Editing a nanobody against RelE

The starting design is a 123-residue nanobody, modelled against the mRNA interferase RelE from Chlamydiota.

Target: MTKKYKIEFNKKCLKDLKKIPPVFRNQIQEKVGQLAGNPRLEGFKKLQGSKKIPLYRVRCGDYRIVYVVNDDVLLILILEIGHRSTIYRNF

Starting nanobody: QVQLVESGGGLVQAGGSLRLSCAASGFIKDIDAMGWYRQAPGKEREFVAAIEWDDGYTYYADSVKGRFTISRDNAKNTVYLQMNSLKPEDTAVYYCAVKQYVLSGGTVYKVYWGQGTQVTVSS

Residues are numbered sequentially along each chain, without an antibody numbering scheme. The nanobody's CDR3 lies across the target's strands near Leu47, Leu55, Val66, Leu79 and Glu80. Acidic residues in CDR1 and CDR2 face the target's Lys45, Arg57, Arg59, Arg64 and Arg84, while the target's tail, including Tyr88 and Phe91, rests against the framework and nearby CDR residues.

Every structure and binding outcome here is computed, and nothing has been measured. Each round edits the best design so far, the incumbent, and is compared with it.

1. What does D30S+L103Y do? In CDR1, Asp30 touches the target's Leu47 and Gln48; in CDR3, Leu103 meets its Leu55 and hydrogen-bonds to Gly49, backbone to backbone. The modelled interaction is about the same, so the incumbent stays. Ser30 keeps a hydrogen bond to the target's Gln48 backbone. Tyr103 loses the Gly49 bond but reaches the target's Val68 and Leu79, which may be an even trade.

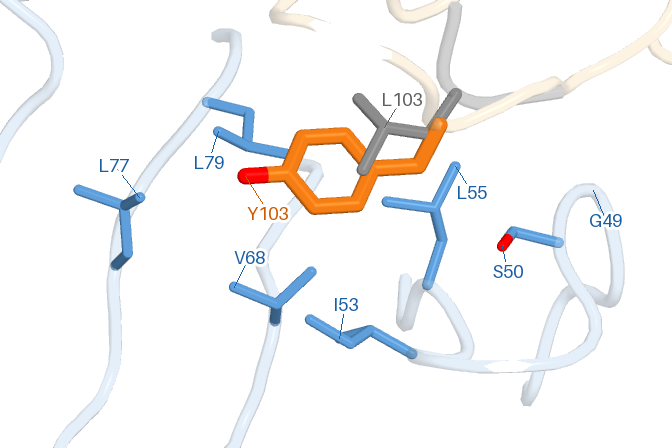
L103Y near the target's Gly49, Leu55, Val68 and Leu79, with the old side chain gray, the new one orange and target residues blue. In every panel, a dashed line is a polar contact in that particular model; only those that persist from model to model count as bonds in the text.

2. How does E52Q+Y109W fare? Glu52 in CDR2 forms salt bridges with the target's Arg59, Arg64 and Arg84, and Tyr109 in CDR3 hydrogen-bonds to its Glu80. The modelled interaction gets much weaker, and the nanobody cannot be placed reliably. Glutamine lacks the charge and tryptophan the hydroxyl, but there are no trustworthy contacts to show which matters.

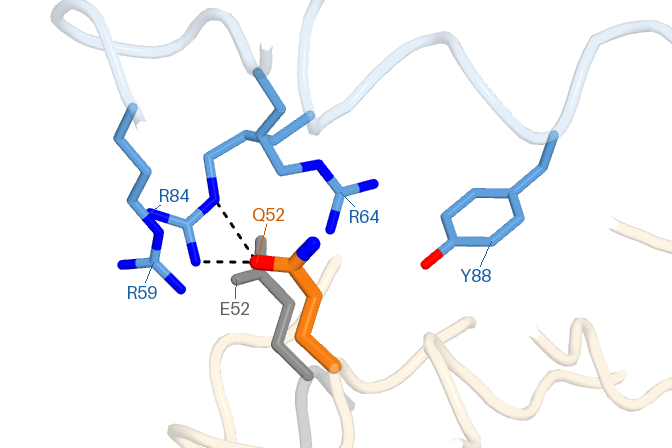
E52Q with the target's Arg59, Arg64, Arg84 and Tyr88.

3. What about D32Q+K99I? Asp32 in CDR1 pairs with the target's Arg64, while Lys99 in CDR3 lies against its Ile87 and Phe91 and hydrogen-bonds to the Ile87 backbone. The pair weakens the modelled interaction. Gln32 only grazes the target, and Ile99 touches its Tyr88 and Phe91 but has no side-chain donor. The binder's Asp54 also lets go of the target's Arg57. The lost polar contacts probably outweigh the new ones.

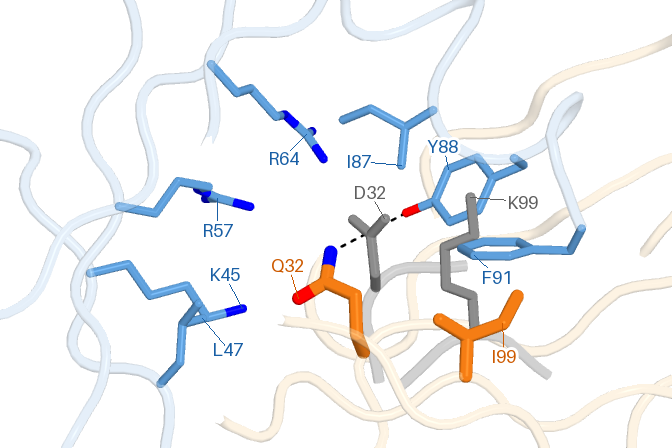
D32Q+K99I among the target's Lys45, Leu47, Arg64, Ile87, Tyr88 and Phe91.

4. Where does V108I+Y109E lead? Val108 in CDR3 sits against the target's Leu55, Val66, Leu79 and Glu80, next to Tyr109 and its bond to Glu80. The modelled interaction gets weaker. Ile108 keeps that patch apart from Leu55. Glu109 gains a salt bridge to the target's Arg64 but also puts a negative charge beside Glu80, a plausible source of repulsion.

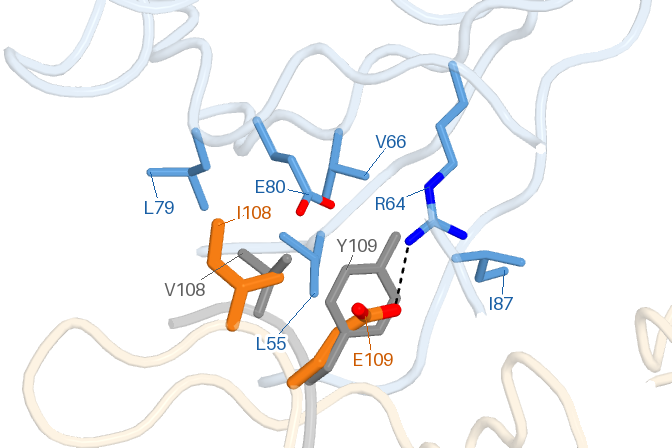
V108I+Y109E beside the target's Leu55, Arg64, Val66, Leu79 and Glu80.

5. What happens with A97I+Y101G in CDR3? Ala97 touches the target's Phe91, and Tyr101 rests on its Leu47 while hydrogen-bonding to Arg57 and Arg64. The modelled interaction becomes far weaker, with no dependable binding position. Glycine removes a whole ring and loosens the loop, while isoleucine may crowd Phe91; either could be responsible.

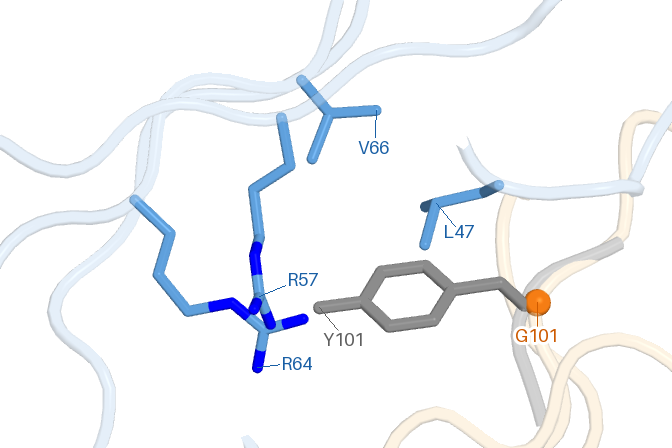
Y101G with the target's Leu47, Arg57, Arg64 and Val66.

6. How does D55E+V108I compare? Asp55 in CDR2 makes a salt bridge with the target's Arg84, and Val108 occupies the patch around its Val66 and Leu79. The modelled interaction gets stronger, and this design becomes the incumbent. Glu55 pairs with the target's Arg59 as well as Arg84, probably thanks to its longer reach. Ile108 sits as in round 4, and the binder's Tyr101 picks up the target's Leu55. Neither edit is isolated, though the result makes Glu109 the likelier culprit in round 4.

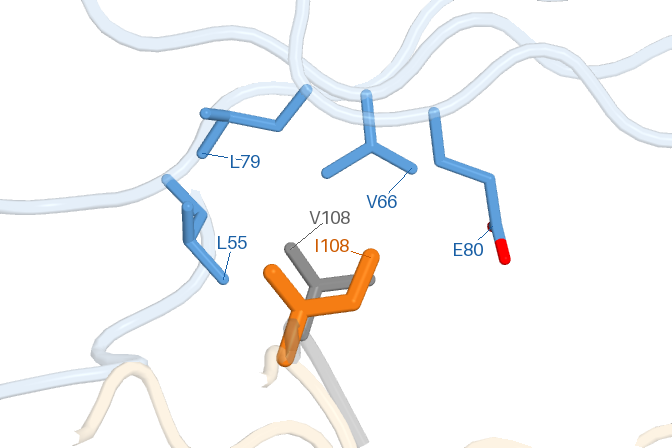
V108I beside the target's Leu55, Val66, Leu79 and Glu80.

7. What comes of D30F+Y109S? Asp30 hydrogen-bonds to the target's Gln48 backbone, and Tyr109 now bonds to its Arg64 as well as Glu80. The result is a weaker modelled interaction. Phe30 lies instead against the target's Gly49, Ser50 and Leu55, and Ser109 makes no lasting contact. The binder's Asp32 ends up near the like-charged Glu80, and several hydrogen bonds vanish, suggesting that the nanobody has shifted to a poorer fit.

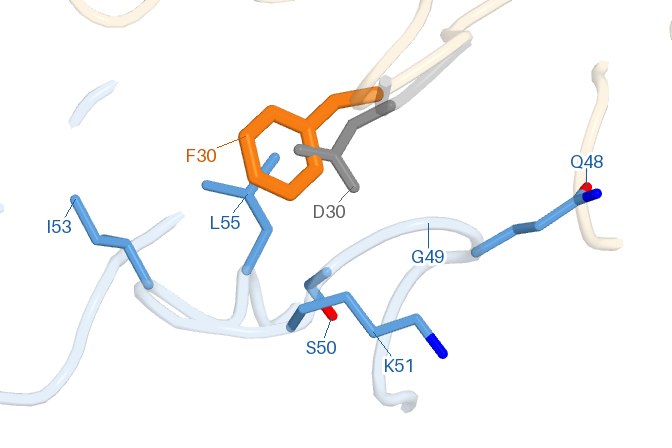
D30F near the target's Gln48, Gly49, Ser50 and Leu55, with the old binder laid onto the new pose.

8. And A97K+Y109V? Ala97 sits against the target's Phe91, while Tyr109 links its Arg64 and Glu80. The modelled interaction weakens sharply. Lys97 hydrogen-bonds to the Phe91 backbone, but Val109 falls out of contact. The binder's Lys99 also loses the target's Ile87 backbone, and Glu52 loses the target's Arg59. A long, charged side chain may unsettle the tail just as the tyrosine's support disappears.

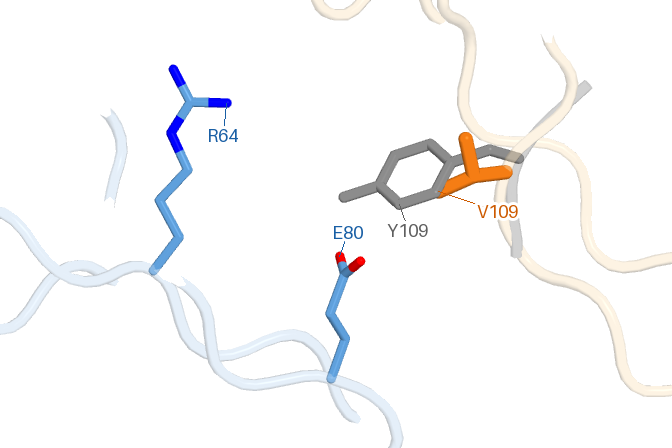
Y109V with the target's Arg64 and Glu80.

9. What is the effect of A97G+Y101N? Ala97 offers its methyl to the target's Phe91, and Tyr101 covers its Leu47 and Leu55 and bonds to Arg57. The modelled interaction comes out weaker. Gly97 hardly reaches Phe91, and Asn101 retains only Leu47. The binder's Asp32 picks up the target's Arg57, but this apparently cannot make up for the lost packing.

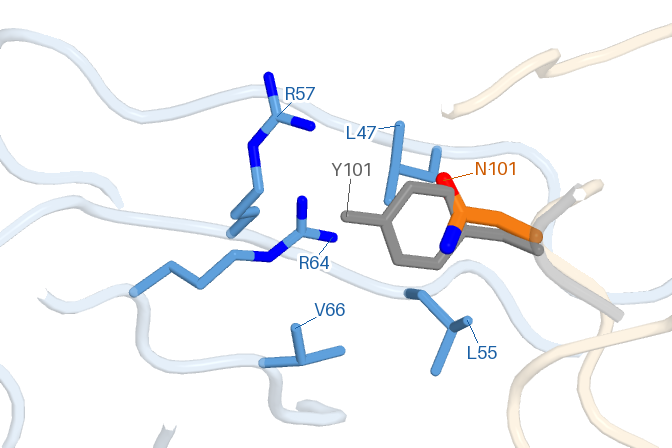
Y101N among the target's Leu47, Leu55, Arg57, Arg64 and Val66.

10. How about G35A+Y101L? Gly35 in CDR1 just brushes the target's Phe91, and Tyr101 spans its Leu47, Leu55 and Arg57. Here the modelled interaction weakens. Ala35 makes fuller contact with Phe91, but Leu101 holds only Leu47, and the binder's Leu103 loses its backbone bond to Gly49. With round 9, this suggests that neither a smaller polar group nor an aliphatic one matches tyrosine's reach.

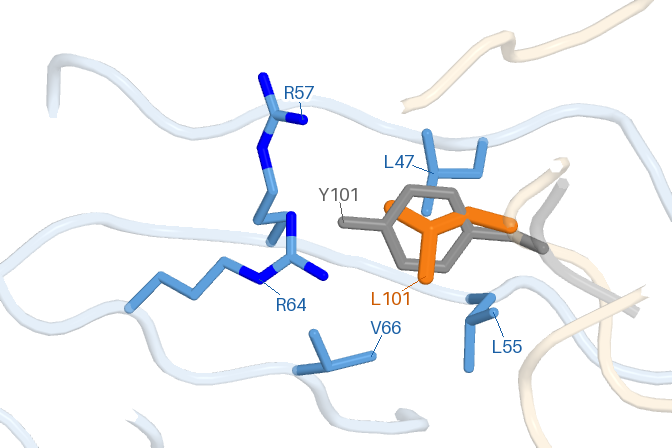
Y101L among the target's Leu47, Leu55, Arg57, Arg64 and Val66.

11. What does I108L+Y109V bring? Ile108 contacts the target's Val66, Leu79 and Glu80, and Tyr109 bonds to its Arg64 and Glu80. The modelled interaction gets weaker. Leu108 swaps the target's Leu79 for Leu55, and Val109 again finds no steady partner. The binder's Tyr101 and Leu103 lose their hydrogen bonds too, so CDR3 seems less well seated overall.

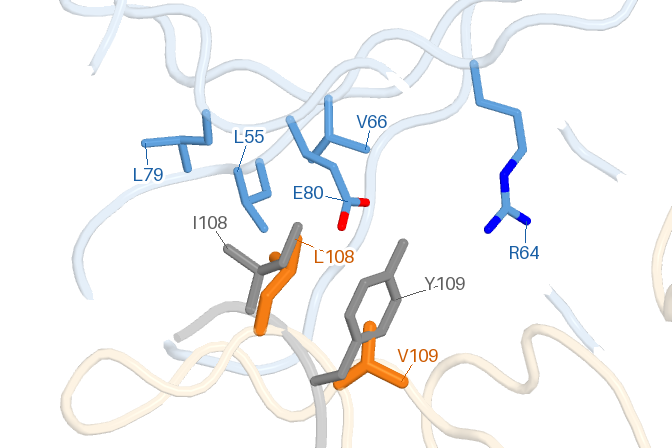
I108L+Y109V beside the target's Leu55, Arg64, Val66, Leu79 and Glu80.

12. What follows from Y57E+I108D? The binder's Tyr57, in CDR2, leans on the target's Arg84, while Ile108 covers its Val66 and Leu79. The modelled interaction is much weaker, and no credible arrangement emerges. Aspartate would put a charge on a hydrophobic patch beside the target's acidic Glu80, a likely penalty, although losing the ring at 57 could contribute.

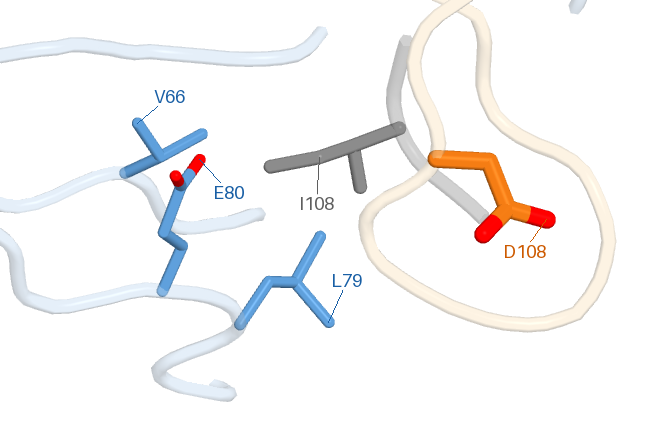
I108D with the target's Val66, Leu79 and Glu80.

13. How does Y59R+T107S turn out? The binder's Tyr59, in CDR2, lies along the target's Arg84, Ser85, Ile87 and Tyr88; Thr107 in CDR3 has no regular partner. The modelled interaction strengthens, and both edits pass into the incumbent. The binder's new Arg59 touches only Tyr88, and Ser107 stays out of contact. Elsewhere, the binder's Tyr57 gains the target's Ser85, and Lys99 bonds to its Arg89 backbone. The tail may settle better, but the edited residues' own contacts do not explain the gain.

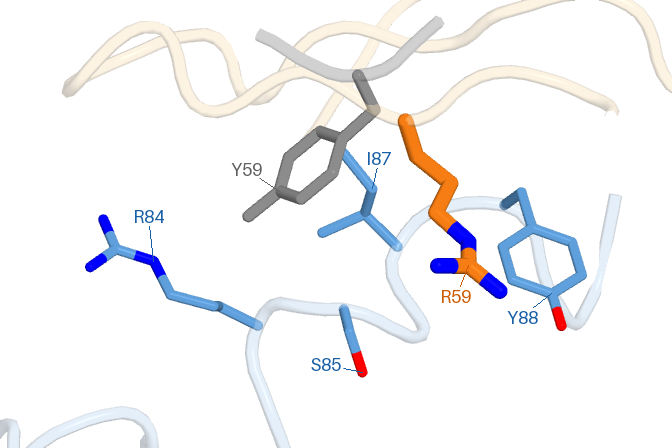
Y59R beside the target's Arg84, Ser85, Ile87 and Tyr88.

14. What does V102I+L103E do to CDR3? Val102 skims the target's Gly49, and Leu103 rests against its Gly49 and Leu55. A weaker modelled interaction results. Ile102 remains peripheral, while Glu103 only grazes the target's Gly49, Lys51 and Leu55, forming no salt bridge with the lysine. Since tyrosine was tolerated in round 1, position 103 probably needs a sizeable nonpolar surface.

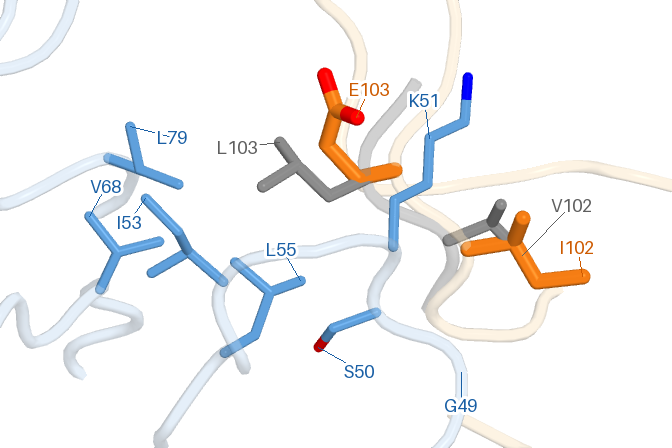
V102I+L103E near the target's Gly49, Lys51, Ile53 and Leu55.

15. What about D54N+Y57L in CDR2? Asp54 forms salt bridges with the target's Lys45 and Arg57, and the binder's Tyr57 lies against the target's Arg84 and Ser85. The modelled interaction weakens. Leu57 keeps the tyrosine's partners, but Asn54 is left with only glancing contact, and the binder's Glu52 loses salt bridges too. The missing charge at 54 is the likelier cause, since asparagine is close to aspartate in shape.

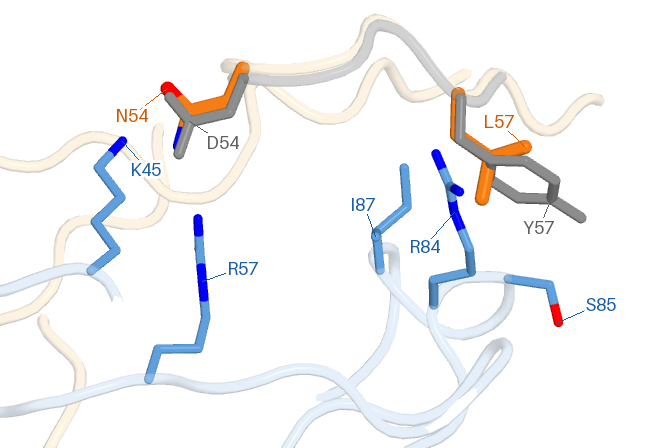
D54N+Y57L with the target's Lys45, Arg57, Arg84 and Ser85.

16. Where does E52D+R59I land? Glu52 pairs with the target's Arg59 and Arg84 and touches its Ile87, while the binder's Arg59 rests on the target's Tyr88. The modelled interaction is essentially unchanged, and the incumbent stands. Asp52 keeps the bridge to the target's Arg59 and hydrogen-bonds to Tyr88, and Ile59 meets the target's Ser85 and Arg89. Contacts along the tail are reshuffled, with gains and losses that appear to cancel.

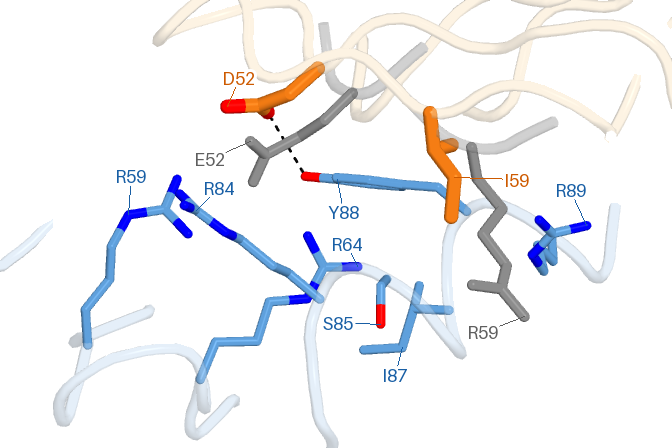
E52D+R59I among the target's Arg59, Arg84, Ser85, Ile87, Tyr88 and Arg89.

17. How does V102K+V111S fare in CDR3? Val102 is at the fringe of the target's Gly49, and Val111 contacts its Phe91. The modelled interaction gets stronger, making this the new incumbent. Ser111 keeps Phe91 and adds a hydrogen bond to the target's Asn90 backbone, and the binder's Tyr109 also meets Asn90. Lys102 stays marginal. A firmer hold on the tail may explain the gain, which comes even though the binder's Glu52 and Glu55 both lose the target's Arg84.

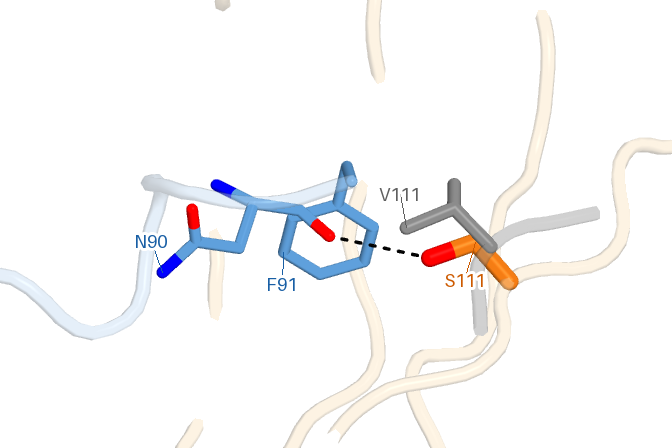
V111S beside the target's Asn90 and Phe91.

18. What happens with E52N+Y109F? Glu52 now only rests against the target's Ile87, while Tyr109 hydrogen-bonds to its Glu80 and touches Asn90. The modelled interaction becomes far weaker. Asn52 shifts to the target's Tyr88, and Phe109 lies against its Arg64 and Glu80 without a hydrogen bond. The binder's Lys99 also loses the Arg89 backbone. The missing hydroxyl is a plausible cause, but so is the loss of negative charge near a basic surface.

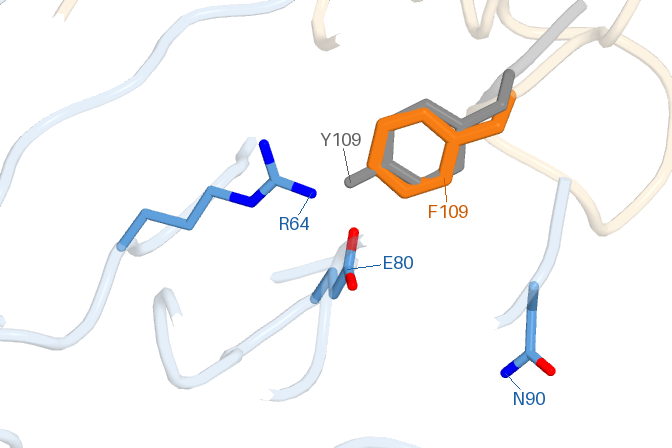
Y109F with the target's Arg64, Glu80 and Asn90.

The best design overall comes from round 17 and carries D55E+Y59R+V102K+T107S+V108I+V111S. Its modelled interaction is far stronger than the starting design's, and its interface is predicted with confidence.

Final nanobody: QVQLVESGGGLVQAGGSLRLSCAASGFIKDIDAMGWYRQAPGKEREFVAAIEWDEGYTRYADSVKGRFTISRDNAKNTVYLQMNSLKPEDTAVYYCAVKQYKLSGGSIYKSYWGQGTQVTVSS

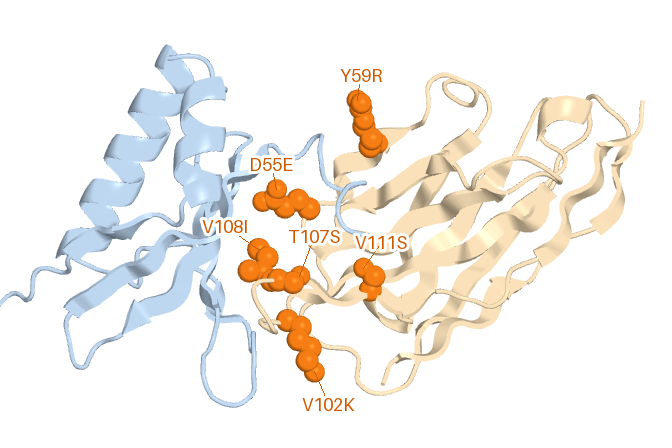
The whole final complex, with the target pale blue, the binder pale orange and side chains that differ from the start as orange spheres.

What does this target want from a binder? Edits always came in pairs, so single-position lessons are inferences. Facing the target's basic surface, the predictions favor acids: Asp32 for Arg64, Asp54 for Lys45 and Arg57, and Glu55 for Arg59. Position 52 also seems to prefer an acid, although it has no salt bridge in the final model.

On the strands, they favor a large nonpolar side chain at binder position 103 for the target's Leu55, and Ile108 for its Val66 and Leu79. They also favor Tyr101 over the target's Leu47 and Tyr109 bonded to its Glu80; every design replacing either tyrosine has a weaker modelled interaction.

Along the target's tail, the predictions favor backbone hydrogen bonds from the binder's Tyr37, Lys99 and Ser111, with a small Ala97 and the framework's Trp113 against Phe91, and Phe47 against Tyr88. They argue against amides in place of the binder's acids, against acids at 103, 108 or 109, and against bulk at 97.